User: The target is an Immunity protein 63 domain-containing protein from Weeksellaceae.

Target sequence: MNKVFFDYKLDLIEIKKENQLDFTELDIHKLKNMLNGRIYVFFEYDNPKKRNFMLLDTGIIDYLIQFNNVLTYIDKGNSETFTVSRDYYSNSLDYFYSKENDSLKISEVNSALYTIICNYKDFKKNYEKFRKKVLNELVVFYPQLKENNAFKEHFSNFL

Starting minibinder: MRKKRIAFLSLDGDKVIFRSGDITESAENPTLKSSAEIIRRILEEYGEDAVRKFLELLERHAES

Here is the predicted structure of the unmutated complex.
Amino acid sequence: MNKVFFDYKLDLIEIKKENQLDFTELDIHKLKNMLNGRIYVFFEYDNPKKRNFMLLDTGIIDYLIQFNNVLTYIDKGNSETFTVSRDYYSNSLDYFYSKENDSLKISEVNSALYTIICNYKDFKKNYEKFRKKVLNELVVFYPQLKENNAFKEHFSNFL
Amino acid sequence: MRKKRIAFLSLDGDKVIFRSGDITESAENPTLKSSAEIIRRILEEYGEDAVRKFLELLERHAES
Repeated sequence: MNKVFFDYKLDLIEIKKENQLDFTELDIHKLKNMLNGRIYVFFEYDNPKKRNFMLLDTGIIDYLIQFNNVLTYIDKGNSETFTVSRDYYSNSLDYFYSKENDSLKISEVNSALYTIICNYKDFKKNYEKFRKKVLNELVVFYPQLKENNAFKEHFSNFL
Repeated sequence: MRKKRIAFLSLDGDKVIFRSGDITESAENPTLKSSAEIIRRILEEYGEDAVRKFLELLERHAES
């Protein structure tokens, strides 16, 4: 049985400067560039000698939007590669869904040497639990997010 | 100054591979000694919290 675990951490040093800002009026571009930190993804497999770990340095809101886009693309029935592009293509990831095995393949855009494969249903289920937890924690720490129109547009359905 | 980096760590049988950008480090039969260069590189590039996550992964691998 394949299992996928998500965790995150905010960069509290950088966030201290952001705590002086009024989050209420920020547009989506500014929100994506704030609340920076890390997302950690662990992949376990039926083979107990196989484990993968992915670390994403990112704005937390930014990559939640990116994961939501990946899920939406796949759930609409698309079977082409979905690329999450970053500031450099070396930091970009390809997400590829294979219907035959219900599998998700995650790989570096410019390197086929490193590939993570997991069960898509497990990835989605565990991401959705993680997303709900993170969004609720962020709203507790930054109540102004509840009044931000861009945040509500992207996330109100997942609280 | 926000970098949007990605790092990977793979354990498969007796081999561990760390990748980040153009950096690739590997070790066989991973122990703390045999993985020392990987741990040092993770610490330099990503800090203590990333090392802790790597050690958690190693502990789960050793238990299997």

Model: Every structure and binding outcome here comes from prediction rather than experiment.

User: What does L9P/L57A do to the binder in the first trial?

Model: Predicted binding is much weaker, and the complex cannot be modelled reliably. L9, in the binder's first strand, pairs its backbone with target F53, while L57, in the second helix, rests against target R51. Proline lacks a backbone NH and may disrupt that pairing, though the shortened side chain at 57 could also contribute.

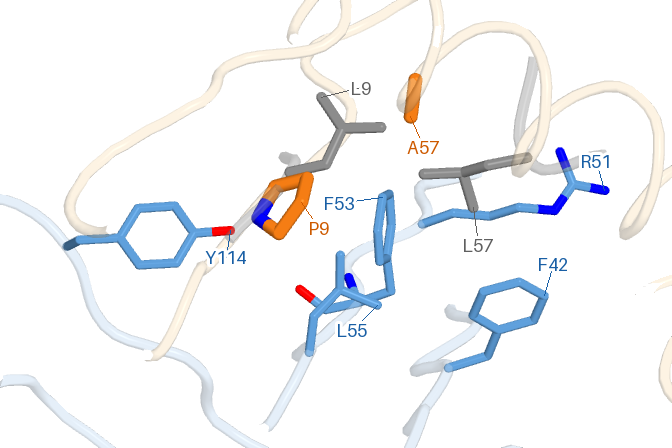
L9P/L57A near target R51 and F53, with old side chains gray, new ones orange and target residues blue. Here and below, any dashes link polar atoms that lie close in one sampled model; only those that persist from model to model count as bonds in the text.

User: Going back to the start, what about K4L/Y46D?

Model: It is predicted to bind worse. Binder loop residue 4 trades its salt bridge with target D62 for contacts including L56 and Y63. In the first helix, D46 keeps a backbone hydrogen bond to target R38 but loses tyrosine's packing against R38 and L55. Either loss could matter.

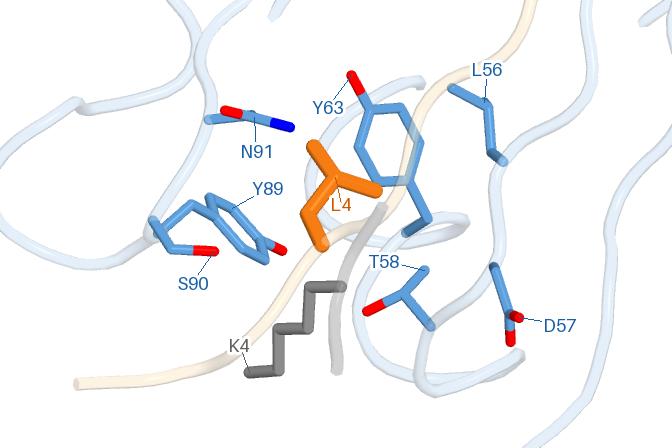
K4L with target L56, T58, Y63 and Y89.

User: And R5Q/Y46D/K53N?

Model: This is expected to be a much weaker binder, with no dependable placement. The swaps remove the charges that pair binder R5 with target D57 and binder K53 with target D7, along with the Y46 ring. Their separate costs are unknown.

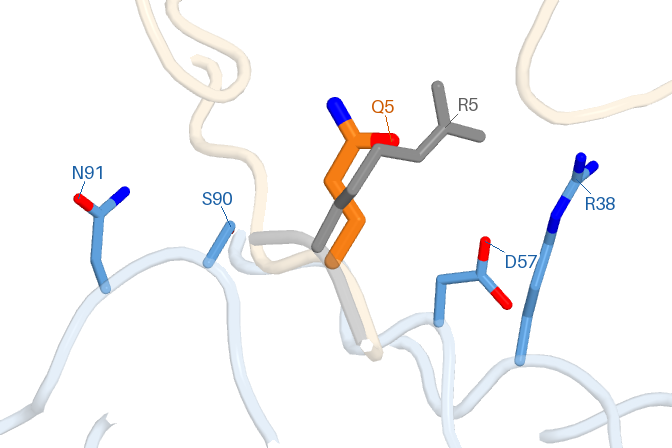
R5Q near target R38 and D57.

User: How does I6L/A7F/L9K fare?

Model: It is predicted to diminish binding sharply, leaving the binder's position uncertain. All lie in the first strand, where I6 nestles against target L56 and L93, and A7 and L9 pair with the backbone of target L55 and F53. Added bulk or charge may fit poorly there.

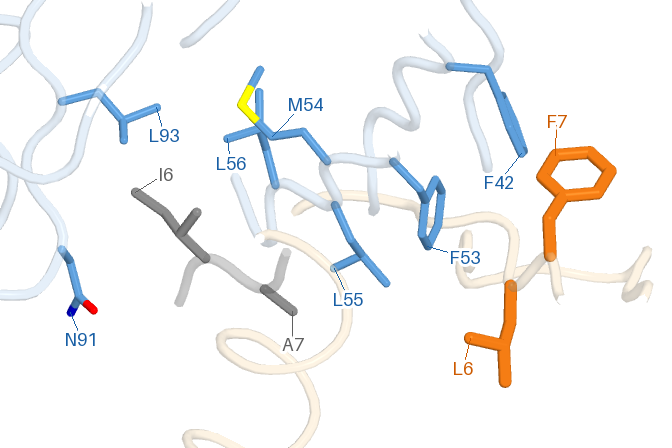
I6L/A7F laid onto the earlier design's pose, near target L55, L56 and L93.

User: What happens with K4E/R5V/H61R?

Model: Predicted binding is far weaker, and no trustworthy complex emerges. Binder K4 and R5 form salt bridges with target D62 and D57, which glutamate and valine cannot make. H61 lies against target K49, where arginine could add repulsion.

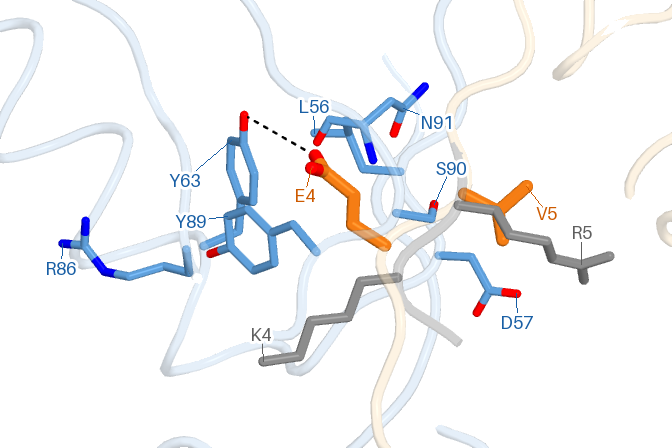
K4E/R5V near target D57, R86 and N91.

User: What about L11V alone?

Model: It is predicted to bind better and becomes the running best. This strand position keeps its backbone bond with target R51 but gives up packing against it, while binder R60 gains a backbone hydrogen bond to R51. Valine's preference for strands may help, as the contacts offer no clear explanation.

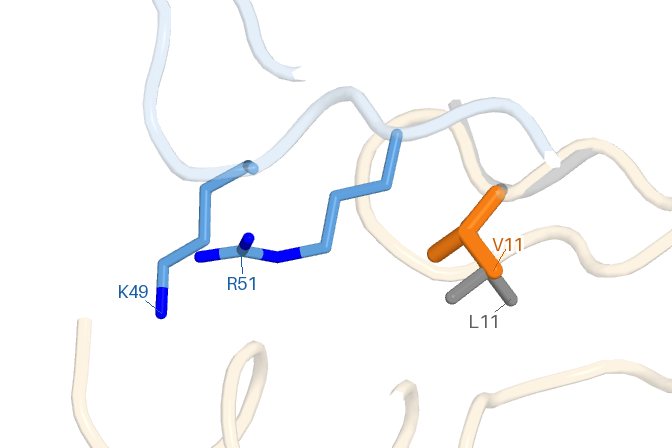
L11V beside target K49 and R51.

User: With V11 in place, what does R2L/R5H/A50G do?

Model: The design is expected to be a far weaker binder. In the opening loop, L2 lacks arginine's salt bridges with target D11, E14 and D57. H5 keeps backbone pairing with target D57 but loses the salt bridge. Binder A50 only grazes the target, though glycine could loosen its helix.

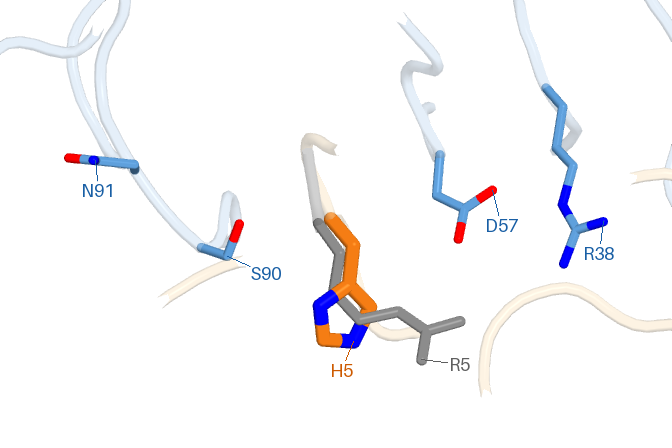
R5H near target R38 and D57.

User: And D49E/H61I?

Model: Predicted binding is much weaker. Both are in the binder's second helix. E49 still touches target Y40 but loses aspartate's hydrogen bond to it and its salt bridge with target K9. I61 keeps contact with target R51 but leaves K49. Preserving a charge may not preserve the geometry it needs.

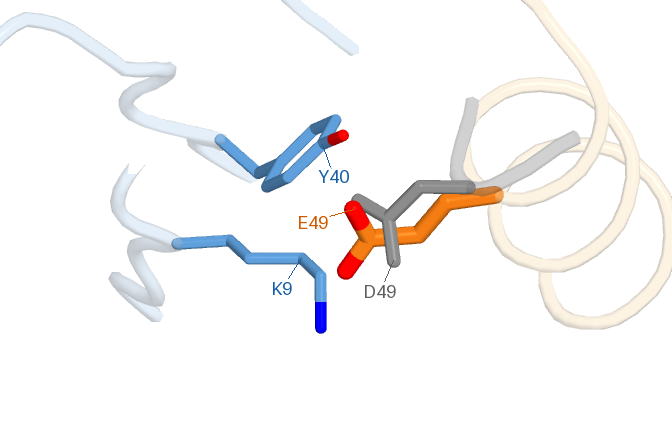
D49E with target K9 and Y40.

User: How does L9A/L57M do?

Model: The pair is predicted to boost binding and joins V11 in the running best. A9 retains both backbone pairing and packing with target F53, and gains a backbone hydrogen bond to target Y114. M57 stays against target R51 and F53, exchanging F42 for N52. A smaller strand residue and a flexible helix residue may fit together better around F53, but neither is tested alone.

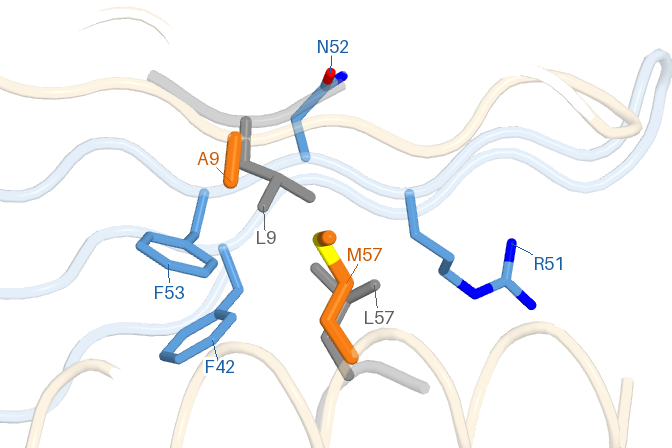
L9A/L57M with target F42, R51, N52 and F53.

User: From there, what about F54M/R60Y?

Model: It is predicted to bind much worse. In the second helix, M54 still meets target F53, though without an aromatic ring. Y60 merely brushes target E44, where arginine makes a salt bridge. Either change could be responsible.

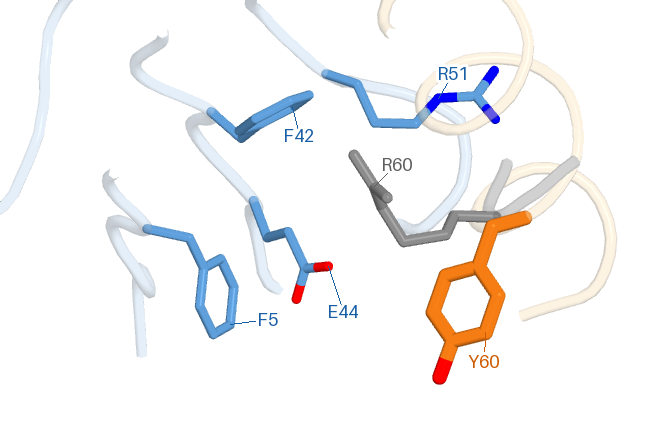
R60Y near target F42, E44 and R51.

User: What comes of R5Q/V11M?

Model: Predicted binding is far weaker. Both strand positions keep their backbone bonds, and M11 adds packing against target R51, but Q5 loses the salt bridge with target D57. That loss is a recurring suspect, although methionine may also suit the strand less than valine.

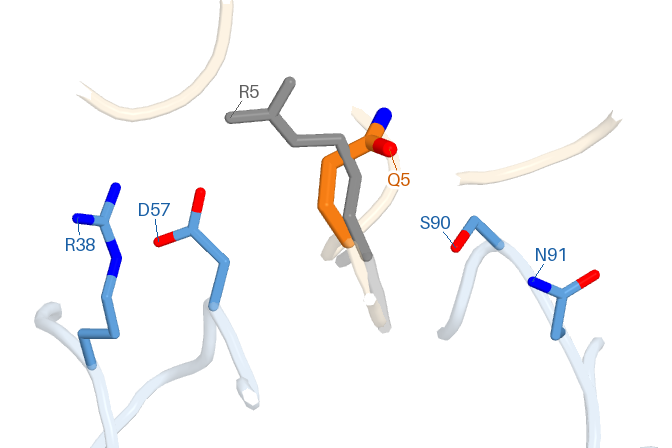
R5Q beside target R38, D57 and N91.

User: And R2G/A7R/R60A?

Model: This is expected to be a much weaker binder, and its placement is unresolved. The swaps remove the arginines that pair with target D11 and E14 from position 2, and with E44 from position 60. They also put a long, charged side chain beside target L55, possibly crowding the paired strands.

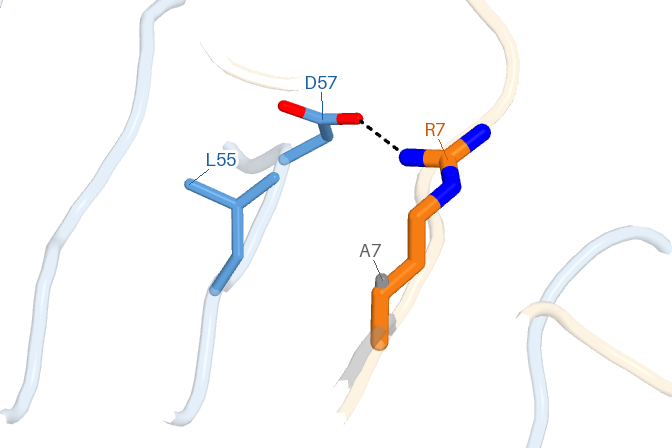
A7R near target L55 and D57.

User: What does R60N do by itself?

Model: It is predicted to diminish binding. Asparagine lies against target R51 and gives up the salt bridge with E44. Since this swap stands alone, it suggests that arginine's reach or charge is useful near the end of the helix.

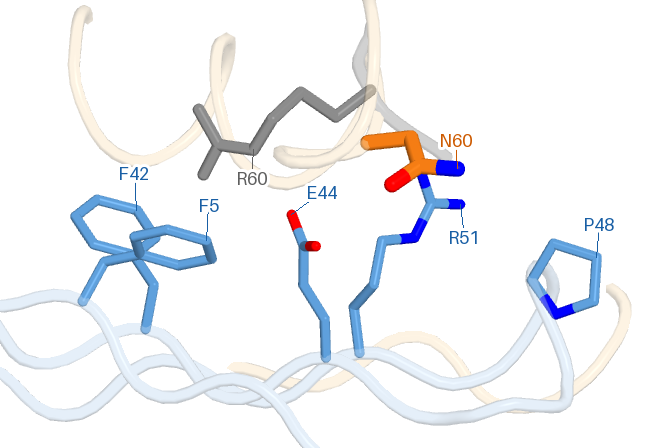
R60N with target E44, P48 and R51.

User: How about K4H/F8P/K53Y?

Model: Predicted binding is much weaker, with no credible arrangement of the chains. Binder F8 sits among target M54, L93, Y114 and I116, and proline would remove that ring while probably distorting the strand. Replacing the lysines also forfeits salt bridges with target D62 and D7.

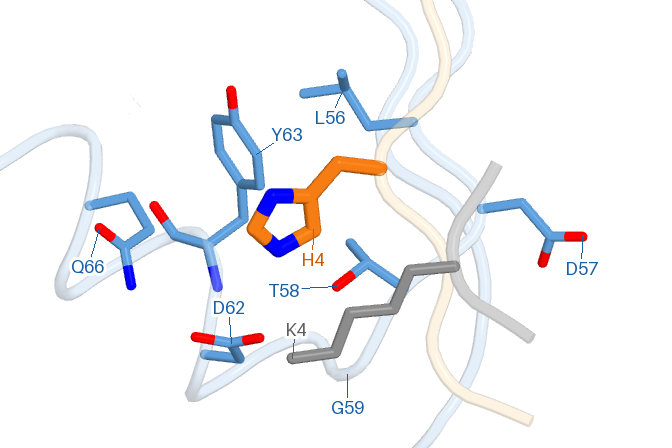
K4H laid onto the earlier design's pose, near target D57, D62 and Y63.

User: What about A7G?

Model: Predicted binding is about the same, so the running best keeps alanine. Glycine preserves the backbone bond with target L55, suggesting that the methyl group contributes little.

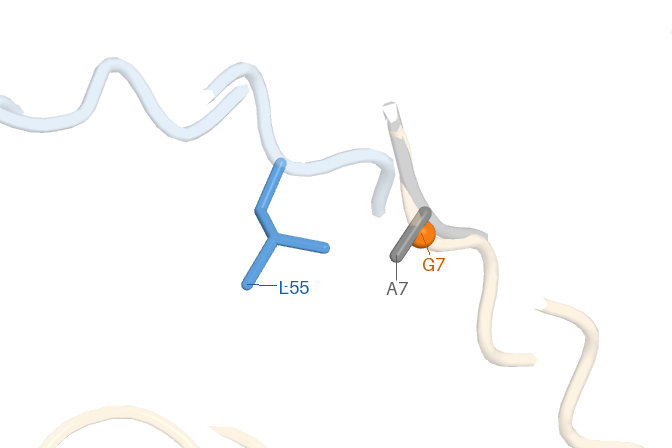
A7G beside target L55.

User: What does R2A/K4R/S64A do?

Model: It is expected to be a stronger binder, and these swaps enter the running best. R4 keeps the salt bridge with target D62 and adds a hydrogen bond to the backbone of K32. A2 stays against target N36 without the salt bridges to D11 and E14, so those seem dispensable here. At the binder's tail, A64 trades a hydrogen bond with target R51 for packing against P48. R4's added bond may help, but the credit cannot be divided.

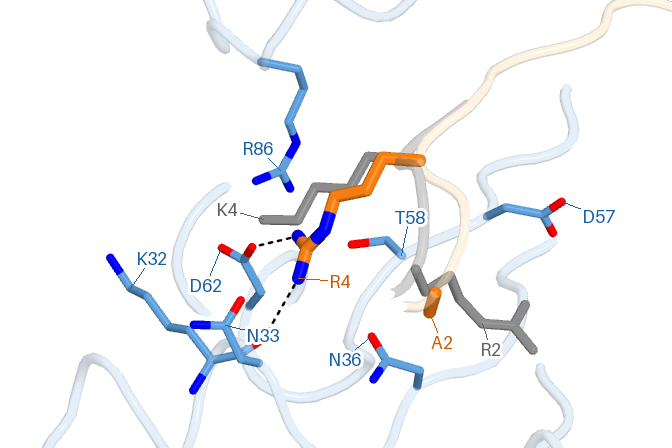
K4R/R2A with target K32, N36, D62 and R86.

User: On that design, how does M1L/A50E fare?

Model: It is predicted to bind far worse, and the modelled complex becomes unreliable. Binder M1 touches target N33, and A50 makes a backbone hydrogen bond to target Y40. Glutamate may be too large for that spot, though M1L could contribute.

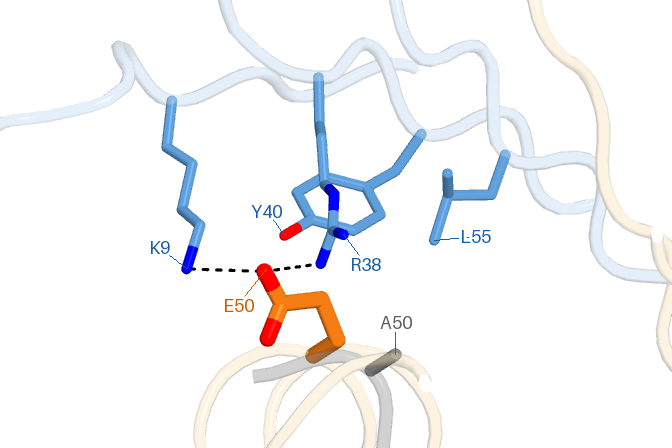
A50E near target R38, Y40 and L55.

User: And A9G/F54M?

Model: The pair is predicted to diminish binding greatly. G9 keeps backbone pairing with target F53 but no longer nestles against it, while M54 maintains contact with that ring. Losing alanine's methyl, loosening the strand or removing the binder's aromatic ring could each matter.

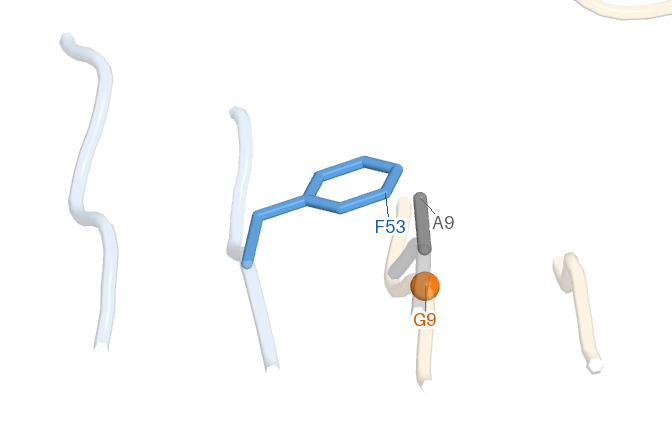
A9G beside target F53.

User: Which design comes out best, and what does this target want?

Model: The best carries R2A/K4R/L9A/L11V/L57M/S64A. Its predicted binding is far stronger than the start's, and its interface is modelled with confidence.

Final sequence: MAKRRIAFASVDGDKVIFRSGDITESAENPTLKSSAEIIRRILEEYGEDAVRKFLEMLERHAEA

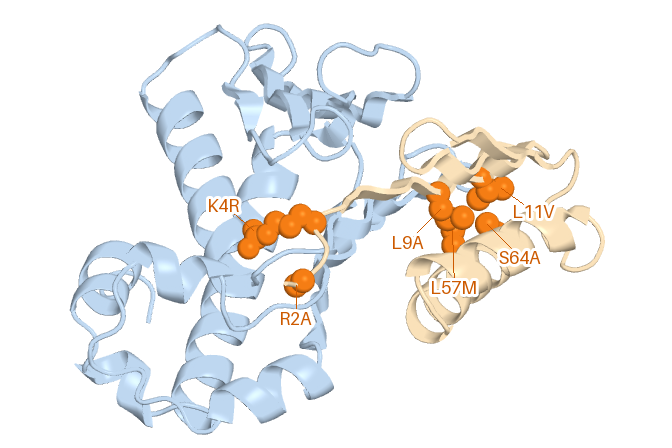
The final complex, with the target pale blue, the binder pale orange and side chains that differ from the start as orange spheres.

The predictions favor a binder strand whose positions 5, 7, 9 and 11 pair with the backbone of target D57, L55, F53 and R51. They favor a tiny residue at 7, alanine at 9 and valine at 11. Hydrophobic I6 meets target L56 and L93, and F8 meets M54, Y114 and I116, though neither is changed alone.

Positive side chains at binder positions 4, 5, 19 and 53 pair with target D62, D57, E108 and D7. Arginine is also preferred at 60, although in the final model it rests against target R51 without the E44 salt bridge. From the helices, aromatic Y46 covers target R38 and L55, short D49 and A50 hydrogen-bond to Y40, and nonpolar F54 and M57 lie against F53.

The predictions disfavor designs with proline in the pairing strand, bulk at 7 or 50, or no positive charge at 4, 5, 53 or 60. Apart from R60N, those warnings come from combined swaps, so each is tentative.